Client: My target is a bacterial NIF system FeS cluster assembly NifU C-terminal domain-containing protein. How does my 88-residue minibinder sit on it?

Target: MSTDDGGFGRRMARVETLIAEAERFADPAARAVTQDLIAALLELHAAGLSRALDVLKEAGPPGRAAIDAYTNDGLVASLLLLHGLHPVDFETRVRRALESVRPALASHGGGVELLGTDDGVIRLRLQGNCNGCPSSGATLRGLVETALDDAAPDRAGLEVDAPDQPQAAPSRLFSLPMVGEVVVGASG

Starting design: SRRRRRRRFFRLRIRVYGVRARKLIKELRASGGDDGESRRKKRRLRRLVLQARSLLESLADDDDDPETFREEAALYRYFARAYARLVA

A model of the two together, with the target as the first chain:
């Protein structure tokens, strides 16, 4: 992934701040209109970007080359990811990310196996006990998680099997309920 | 730094998921139907909630101050609750 995001970070920080400020409006009508406006703008730009990609896809090899160039441009790639329009499919992005970290995993005596990506949930198994270094489990997880954060920020979940290690509880920073198990007030 | 820029990107994504989720919640409440369109919107809403949760879990590292992502956690809890009510 390119380290130069083409100014995306600065523009993104401003947009994030403004959305957060609008969420704090005391007036419910102002919150609703502002959120409707943001949603409408997101949908408009996503439709335009999707149509632009369609034009390139129909242009044959030169169009495919241009799409590849977009995925190598930090600003364009970040924008495509934000809209869910990245031309490389989810599973391929995950597989490429895992391949990119295999040398680092191997240097710690470990490996990784992708078990599936159904419904946007990345399921994988860390392989480290076969090479005799169980204390490296947290390091192996960190390497994989960092690569997946970069390549697949659009994931719906990450499930990591590691031998003889219990699944880590979510960070103490957040006590997040499972989807469909909301305990506040009334639970279904 | 690269870590700080990634955190800003994730925060924006969570808020964009929130904007999209609120729109779907509004549409689902207004329609009241149980047709194919409503089922599709519920699946999209569930996906957005799960995506926001996954990003928030990635933001919440071992050494972070509990206040760092307080607003993002509150946003997630609101959407998870709203989703649960719509499917109950």
């Amino acid at each position: 992934m390119s380290t130069d995001d083409g100014g995306f970070g600065r523009r993104m920080a401003r947009v994030e701040t403004l959305i957060a400020e609008a969420e704090r409006f005391a007036d419910p009508a102002a919150r609703a209109v502002t959120q409707d406006l943001i949603a409408a703008l997101l949908e408009l730009h996503a439709a335009g970007l999707s149509r632009a990609l369609d034009v390139l896809k129909e242009a044959g090899p030169p169009g495919r080359a241009a799409i590849d160039a977009y995925t190598n441009d930090g600003l364009v790639a970040s924008l495509l990811l934000l809209h869910g329009l990245h031309p490389v499919d989810f599973e391929t992005r995950v597989r490429r990310a895992l391949e990119s970290v295999r040398p680092a995993l191997a240097s710690h005596g470990g490996g990784v196996e992708l078990l599936g990506t159904d419904d946007g949930v990345i399921r994988l198994r860390l392989q480290g006990n076969c090479n005799g270094c169980p204390s490296s489990g947290a390091t192996l997880r960190g390497l994989v998680e960092t690569a997946l954060d970069d390549a697949a920020p659009d994931r719906a979940g990450l499930e990591v099997d590691a031998p003889d290690q219990p699944q880590a509880a979510p960070s103490r920073l957040f006590s997040l309920p499972m989807v469909g198990e909301v305990v506040v007030g009334a639970s279904g | 730094s690269r870590r700080r820029r990634r955190r800003r990107f994730f925060r924006l994504r969570i808020r964009v998921y929130g904007v999209r989720a609120r729109k779907l919640i509004k549409e689902l409440r207004a329609s009241g139907g149980d047709d194919g369109e409503s089922r599709r919107k519920k699946r999209r809403l569930r996906r957005l909630v799960l995506q926001a949760r996954s990003l928030l879990e990635s933001l919440a590292d071992d050494d972070d101050d509990p206040e760092t992502f307080r607003e993002e956690a509150a946003l997630y809890r609101y959407f998870a609750r709203a989703y649960a009510r719509l499917v109950a």

Consultant: Every structure and binding outcome here is computed rather than measured. Binder helix 1 lays F9, L12, V16 and V19 against hydrophobic target residues, flanked by salt bridges to target acids. Helix 2 follows the target's P153 to A156 loop and, with helix 3, meets its tail around L173 to V182. Each trial makes substitutions in the parent, the best binder so far.

Client: True or false: S54H/L75Y would favor binding.

Consultant: False; it is predicted to disfavor binding. In helix 2, H54 keeps serine's hydrogen bond to target R155 and reaches A156 to L158. In helix 3, Y75 hydrogen-bonds to target E23, which leucine only grazed. But binder S58 loses its bond to target D149, possibly offsetting these gains.

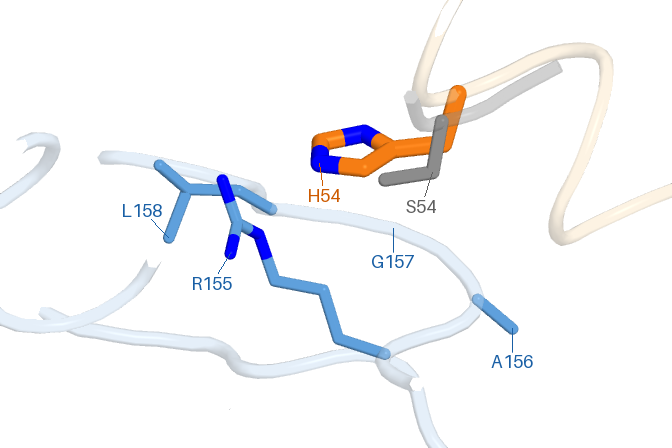
S54H beside target R155 to L158, with the old side chain gray, the new orange and target residues blue. Only one of the repeated predictions is pictured each time, with dashes for its possible hydrogen bonds; the text counts only contacts that most of the models share.

Client: If the parent acquires L12M/R81Y, which way does binding move?

Consultant: Sharply downward, most likely, with no reliable placement on the target. Binder L12 nestles against target M12, V15 and E16, while R81 in helix 3 has no steady partner. Flexible methionine may fill leucine's place poorly, though neither substitution is tested alone.

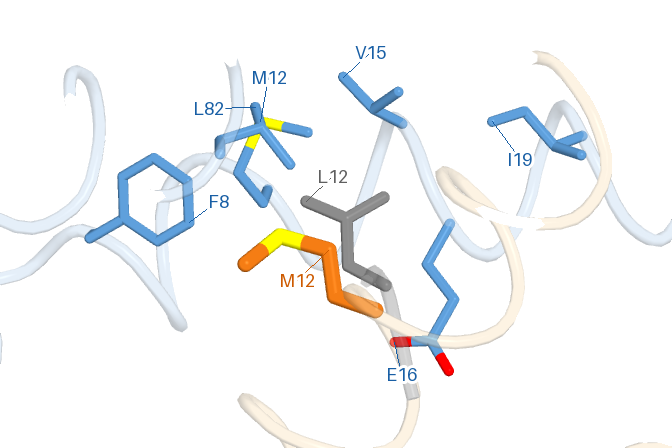
L12M among target M12, V15 and E16.

Client: Say what L12F/E57D does to the interaction.

Consultant: It greatly loosens the predicted interaction, leaving the pose uncertain. Binder E57 only brushes target L176, so suspicion falls on position 12 again: the site may prefer leucine's shape to a longer chain or a ring.

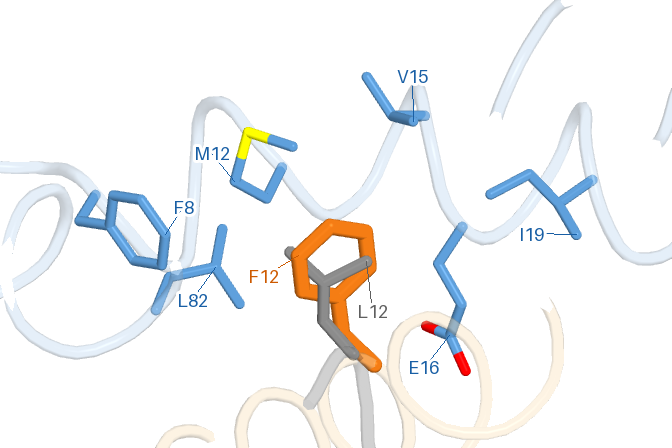
L12F among target M12, V15 and I19.

Client: Would an R22S/S58N variant lose grip?

Consultant: Yes, its modelled grip loosens greatly, and no convincing complex emerges. Binder R22 rests against target Q35, and S58 hydrogen-bonds to target D149. Serine shortens the first reach and asparagine changes the second's geometry; either could matter.

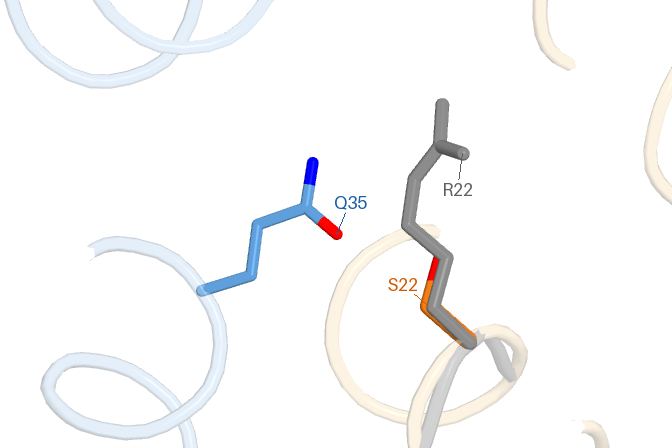
R22S near target Q35, laid onto the parent's pose.

Client: True or false: R11M/S54D would favor binding.

Consultant: False; predicted binding is far worse, without a dependable pose. Binder R11 lies against target E16, and S54 bonds to target R155. Aspartate might seem to suit that arginine, but both substitutions remove net positive charge facing an acid-rich surface, a plausible cost.

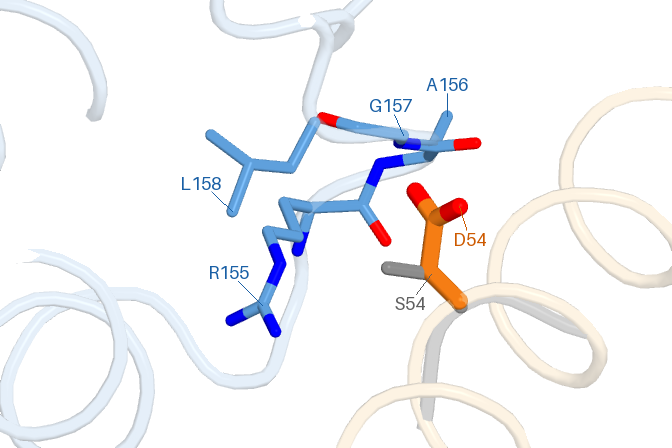
S54D near target R155 and A156, laid onto the parent's pose.

Client: Suppose the parent gains R2Y/L50I. Where does binding go?

Consultant: Far downward, in the prediction, and the docking becomes uncertain. Binder R2 just skims target D150, whereas L50 sits against target A156 and V179. Isoleucine branches nearer the backbone and may fit less well, but the lost charge could also count.

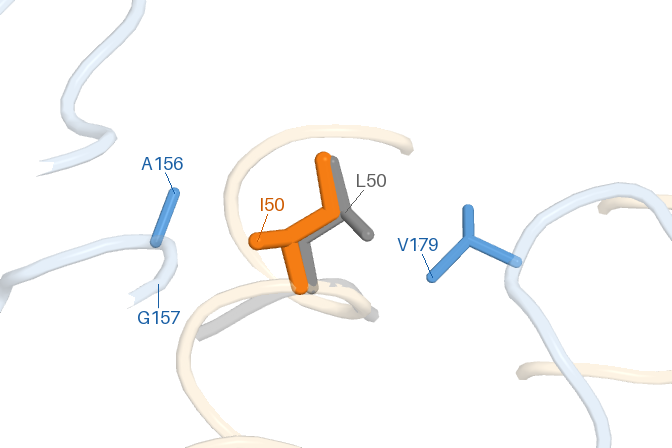
L50I beside target A156 and V179.

Client: What does R22T/R47H do to the interaction?

Consultant: It is expected to loosen it severely, with no trustworthy arrangement. Binder R22 meets target Q35, and R47 lies at the fringe of target D119, G120 and A156. These modest contacts don't explain so large a drop.

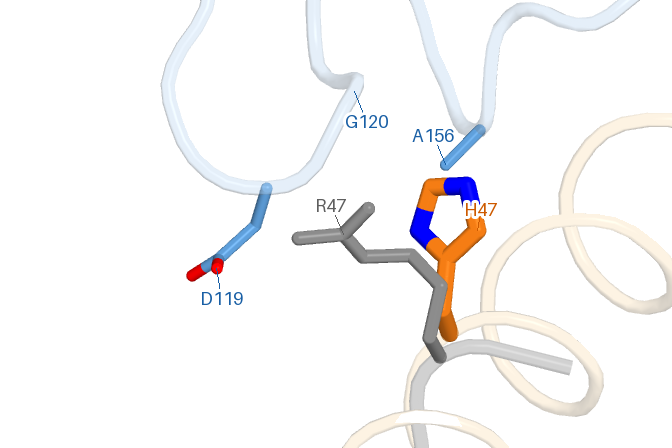
R47H near target D119, G120 and A156.

Client: Would S58A/F69Y lose grip?

Consultant: Yes, the predicted grip is far looser. Alanine lacks the hydroxyl that bonded to target D149, and binder position 69 has no steady partner either way. Binder R11 gains a salt bridge to target E16, but V49, L50 and Y83 all let go of target V179. Losing both the bond and the tail contacts may explain it.

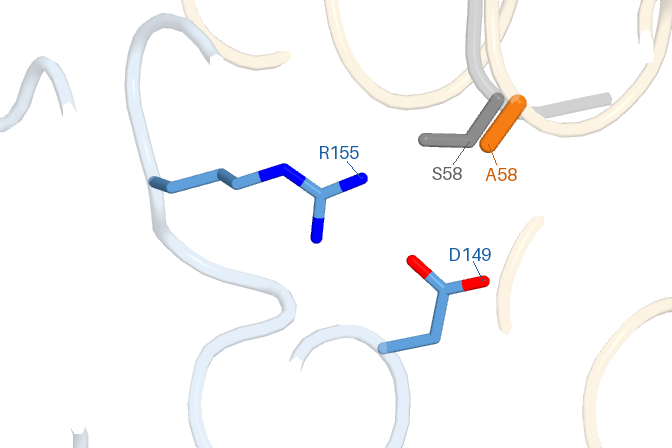
S58A near target D149 and R155.

Client: True or false: F9L/E57Q would favor binding.

Consultant: False; predicted binding is about unchanged, so the parent stays. Binder L9 keeps phenylalanine's contact with target F8 but loses M12, and Q57 remains marginal to target L176. Binder R2 picks up target T146, while V49 leaves target V179 and S58 loses its bond to target D149. That bond evidently isn't always essential.

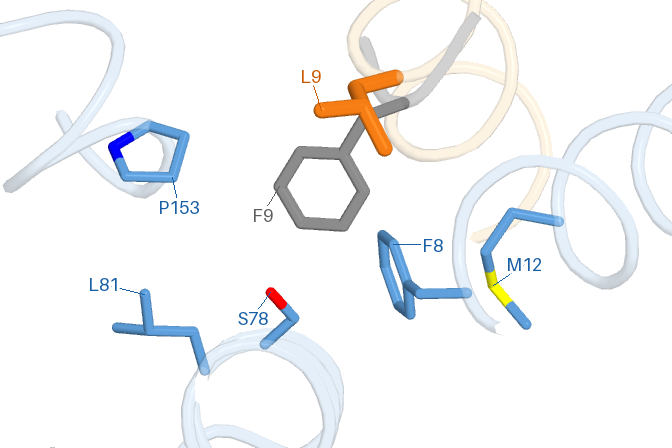
F9L beside target F8 and M12.

Client: With F9L/D61R, which way would binding move?

Consultant: Upward, most likely, and this becomes the parent. Binder L9 again holds target F8. In helix 2, D61 hardly reached target S171, whereas R61 forms salt bridges with target E145 and D149. Since F9L brought no gain alongside E57Q, the charge reversal is the likelier cause, though it isn't isolated.

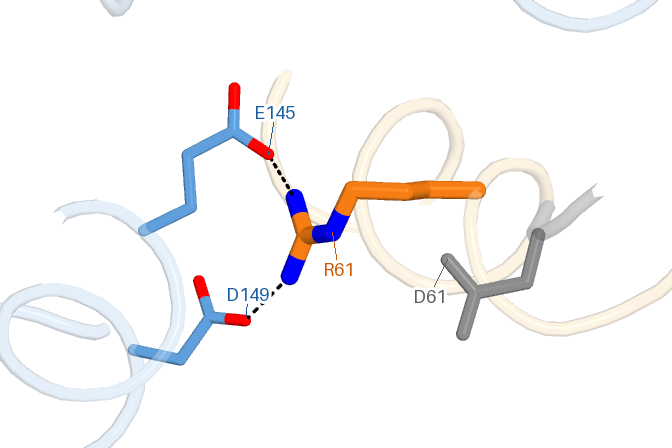
D61R beside target E145 and D149.

Client: Say what L50F/R81K does to the interaction.

Consultant: It loosens the modelled interaction greatly. Binder L50 now touches just target A156; F50 adds V179, and binder R53 reaches target M178. Position 81 has no steady contact with either side chain. The added contacts don't account for the decline.

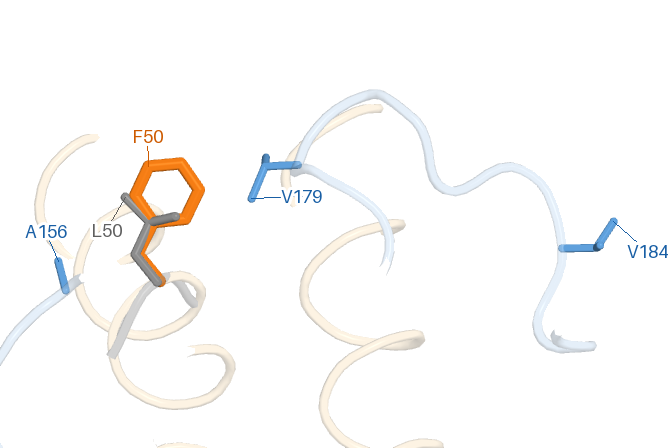
L50F beside target A156 and V179.

Client: Would K26M/R46W lose grip?

Consultant: Yes, by a wide predicted margin, with no settled pose. Methionine cannot keep binder K26's salt bridge to target D36. Binder R46 has no steady partner, but tryptophan there adds bulk and removes another positive charge, so both are suspects.

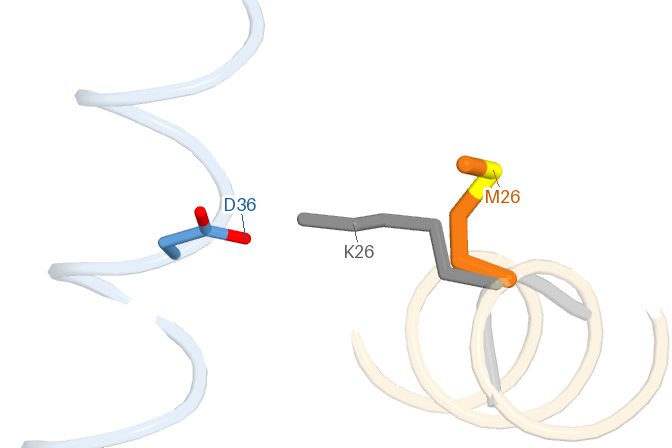
K26M near target D36, laid onto the parent's pose.

Client: True or false: R22N/D63N would favor binding.

Consultant: False; binding is expected to stay about level, and the parent is kept. Binder N22 only grazes target Q35, where arginine rested, and loop position 63 stays clear of the target. The Q35 contact therefore looks dispensable, hinting that the earlier position 22 variants suffered from their accompanying substitutions.

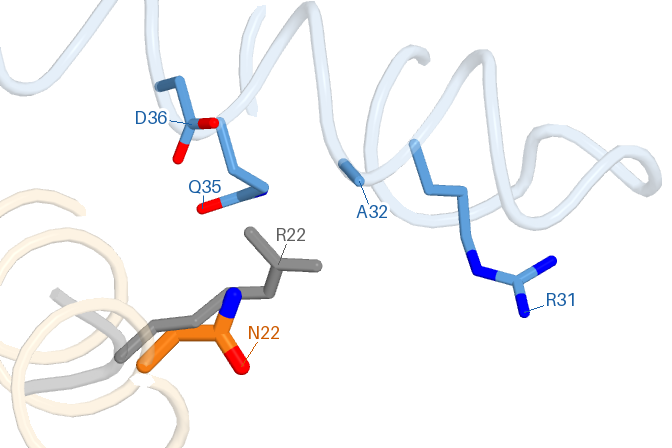
R22N near target Q35 and D36.

Client: If the parent takes V19Y/R22K, where does binding head?

Consultant: Steeply downward, most likely, and the binder cannot be placed reliably. Binder V19 fits against target I38 and A39, where tyrosine may be too large. Lysine keeps the charge near target Q35 and seems the milder change.

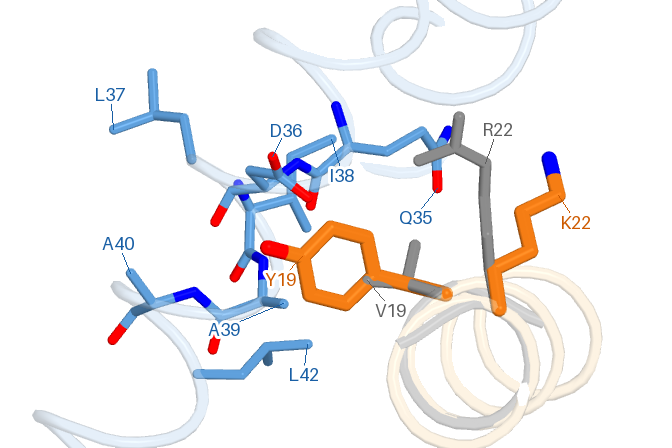
V19Y/R22K near target Q35, I38 and A39, laid onto the parent's pose.

Client: What does Q51L/P66F do to the interaction?

Consultant: It weakens the computed interaction greatly, leaving no credible pose. Binder Q51 touches target D154 and A156 and hydrogen-bonds to the D154 backbone, which leucine's side chain cannot do. Binder P66 has no steady contact in this parent, but replacing it could reshape its loop.

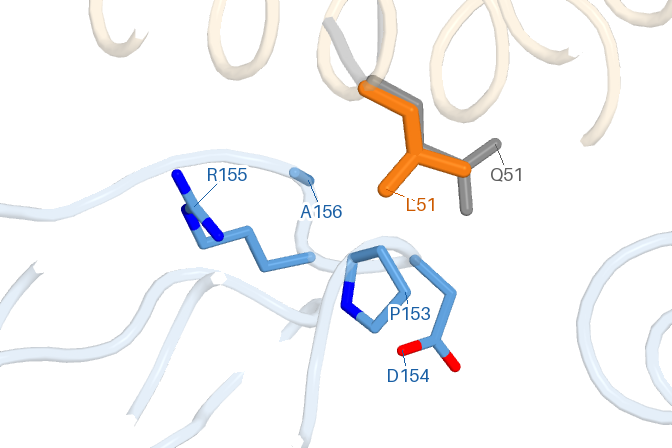
Q51L near target D154 and A156, laid onto the parent's pose.

Client: Would L50V/Y76R lose grip?

Consultant: Yes, its predicted grip loosens drastically and its position is unresolved. Valine shortens binder L50's reach toward target A156, while arginine replaces the Y76 ring lying against target V182. Both may weaken hydrophobic contact.

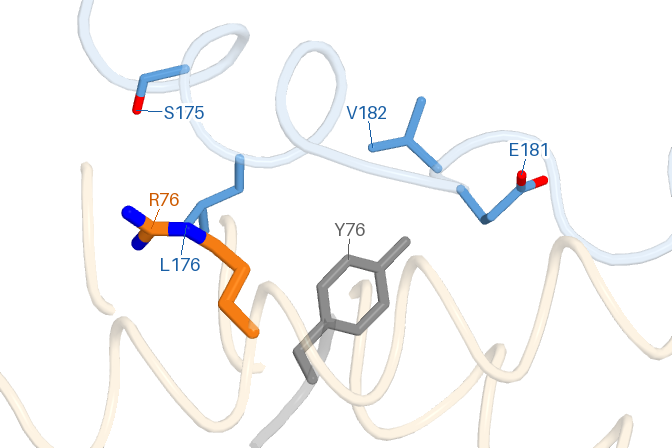
Y76R near target L176 and V182, laid onto the parent's pose.

Client: True or false: L50M/L75R would favor binding.

Consultant: False; it is predicted to disfavor binding strongly. Binder M50 adds target V179 to A156, and R75 makes a salt bridge with target E23, which leucine scarcely met. The pose shifts, however. Despite other gains, including binder R11 pairing with target E16, binder R15 leaves target A20 and binder E71 loses its bridge to target R24. The new contacts may come at the expense of overall fit.

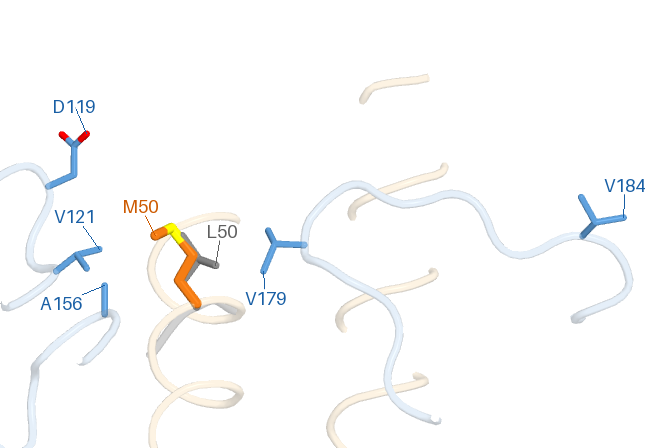
L50M beside target A156 and V179.

Client: And with R5M/R13M, which way does binding move?

Consultant: Upward, most likely, making this the parent. In helix 1, R5 hardly met target D5, whereas M5 lies against target D5, G9 and M12. Binder M13 keeps arginine's contacts with target L82 and P153, without a charge beside those nonpolar residues. Binder R53, S58 and R77 gain target M178, R155 and P177 respectively, while binder R6 loses its bridge to target D149. Better hydrophobic matching is plausible, but neither substitution can take the credit alone.

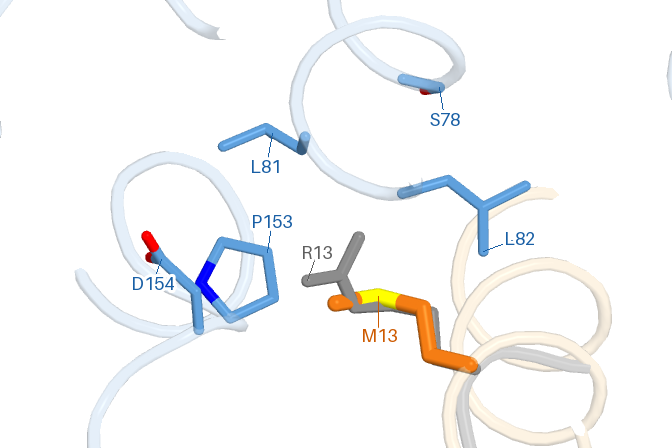
R13M beside target L82 and P153.

Client: Which design is best overall?

Consultant: The one carrying R5M/F9L/R13M/D61R. Its modelled interface is confident, and it is predicted to bind far better than the start.

Final design: SRRRMRRRLFRLMIRVYGVRARKLIKELRASGGDDGESRRKKRRLRRLVLQARSLLESLARDDDDPETFREEAALYRYFARAYARLVA

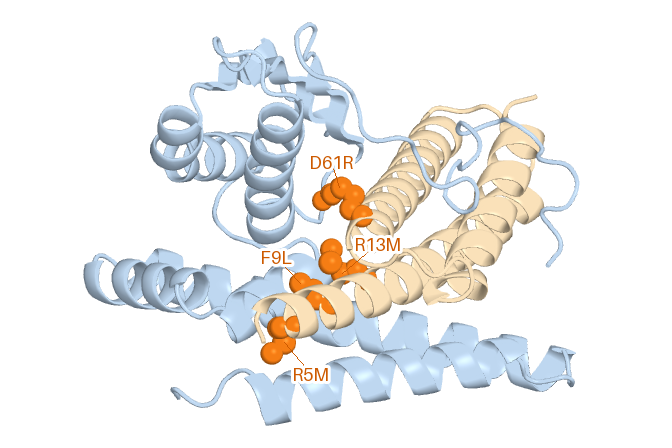
The final complex, with the target pale blue, the binder pale orange and side chains differing from the start as orange spheres.

Client: So what does this target want from a binder?

Consultant: The predictions favor a nonpolar stripe on binder helix 1: M5, L9, L12, M13, V16 and V19, covering target M12, V15, I38, L42 and L82. Around it they favor positive side chains, with binder R6, R15, K23, K26 and R61 meeting target D150, E16/E23, E43, D36 and E145/D149 respectively. Binder Q51, S54 and S58 supply hydrogen bonds around target D149 to R155, while V49, L50, L56, Y76 and Y83 give the target's tail a hydrophobic surface.

They argue against replacing binder L12 or L50, enlarging V19, or stripping polar groups from K26, Q51 and S58, although every trial pairs two substitutions, so blame is inferred. Positive charge seems most useful where it meets an acid without displacing the binder, and extra contacts alone do not ensure better predicted binding.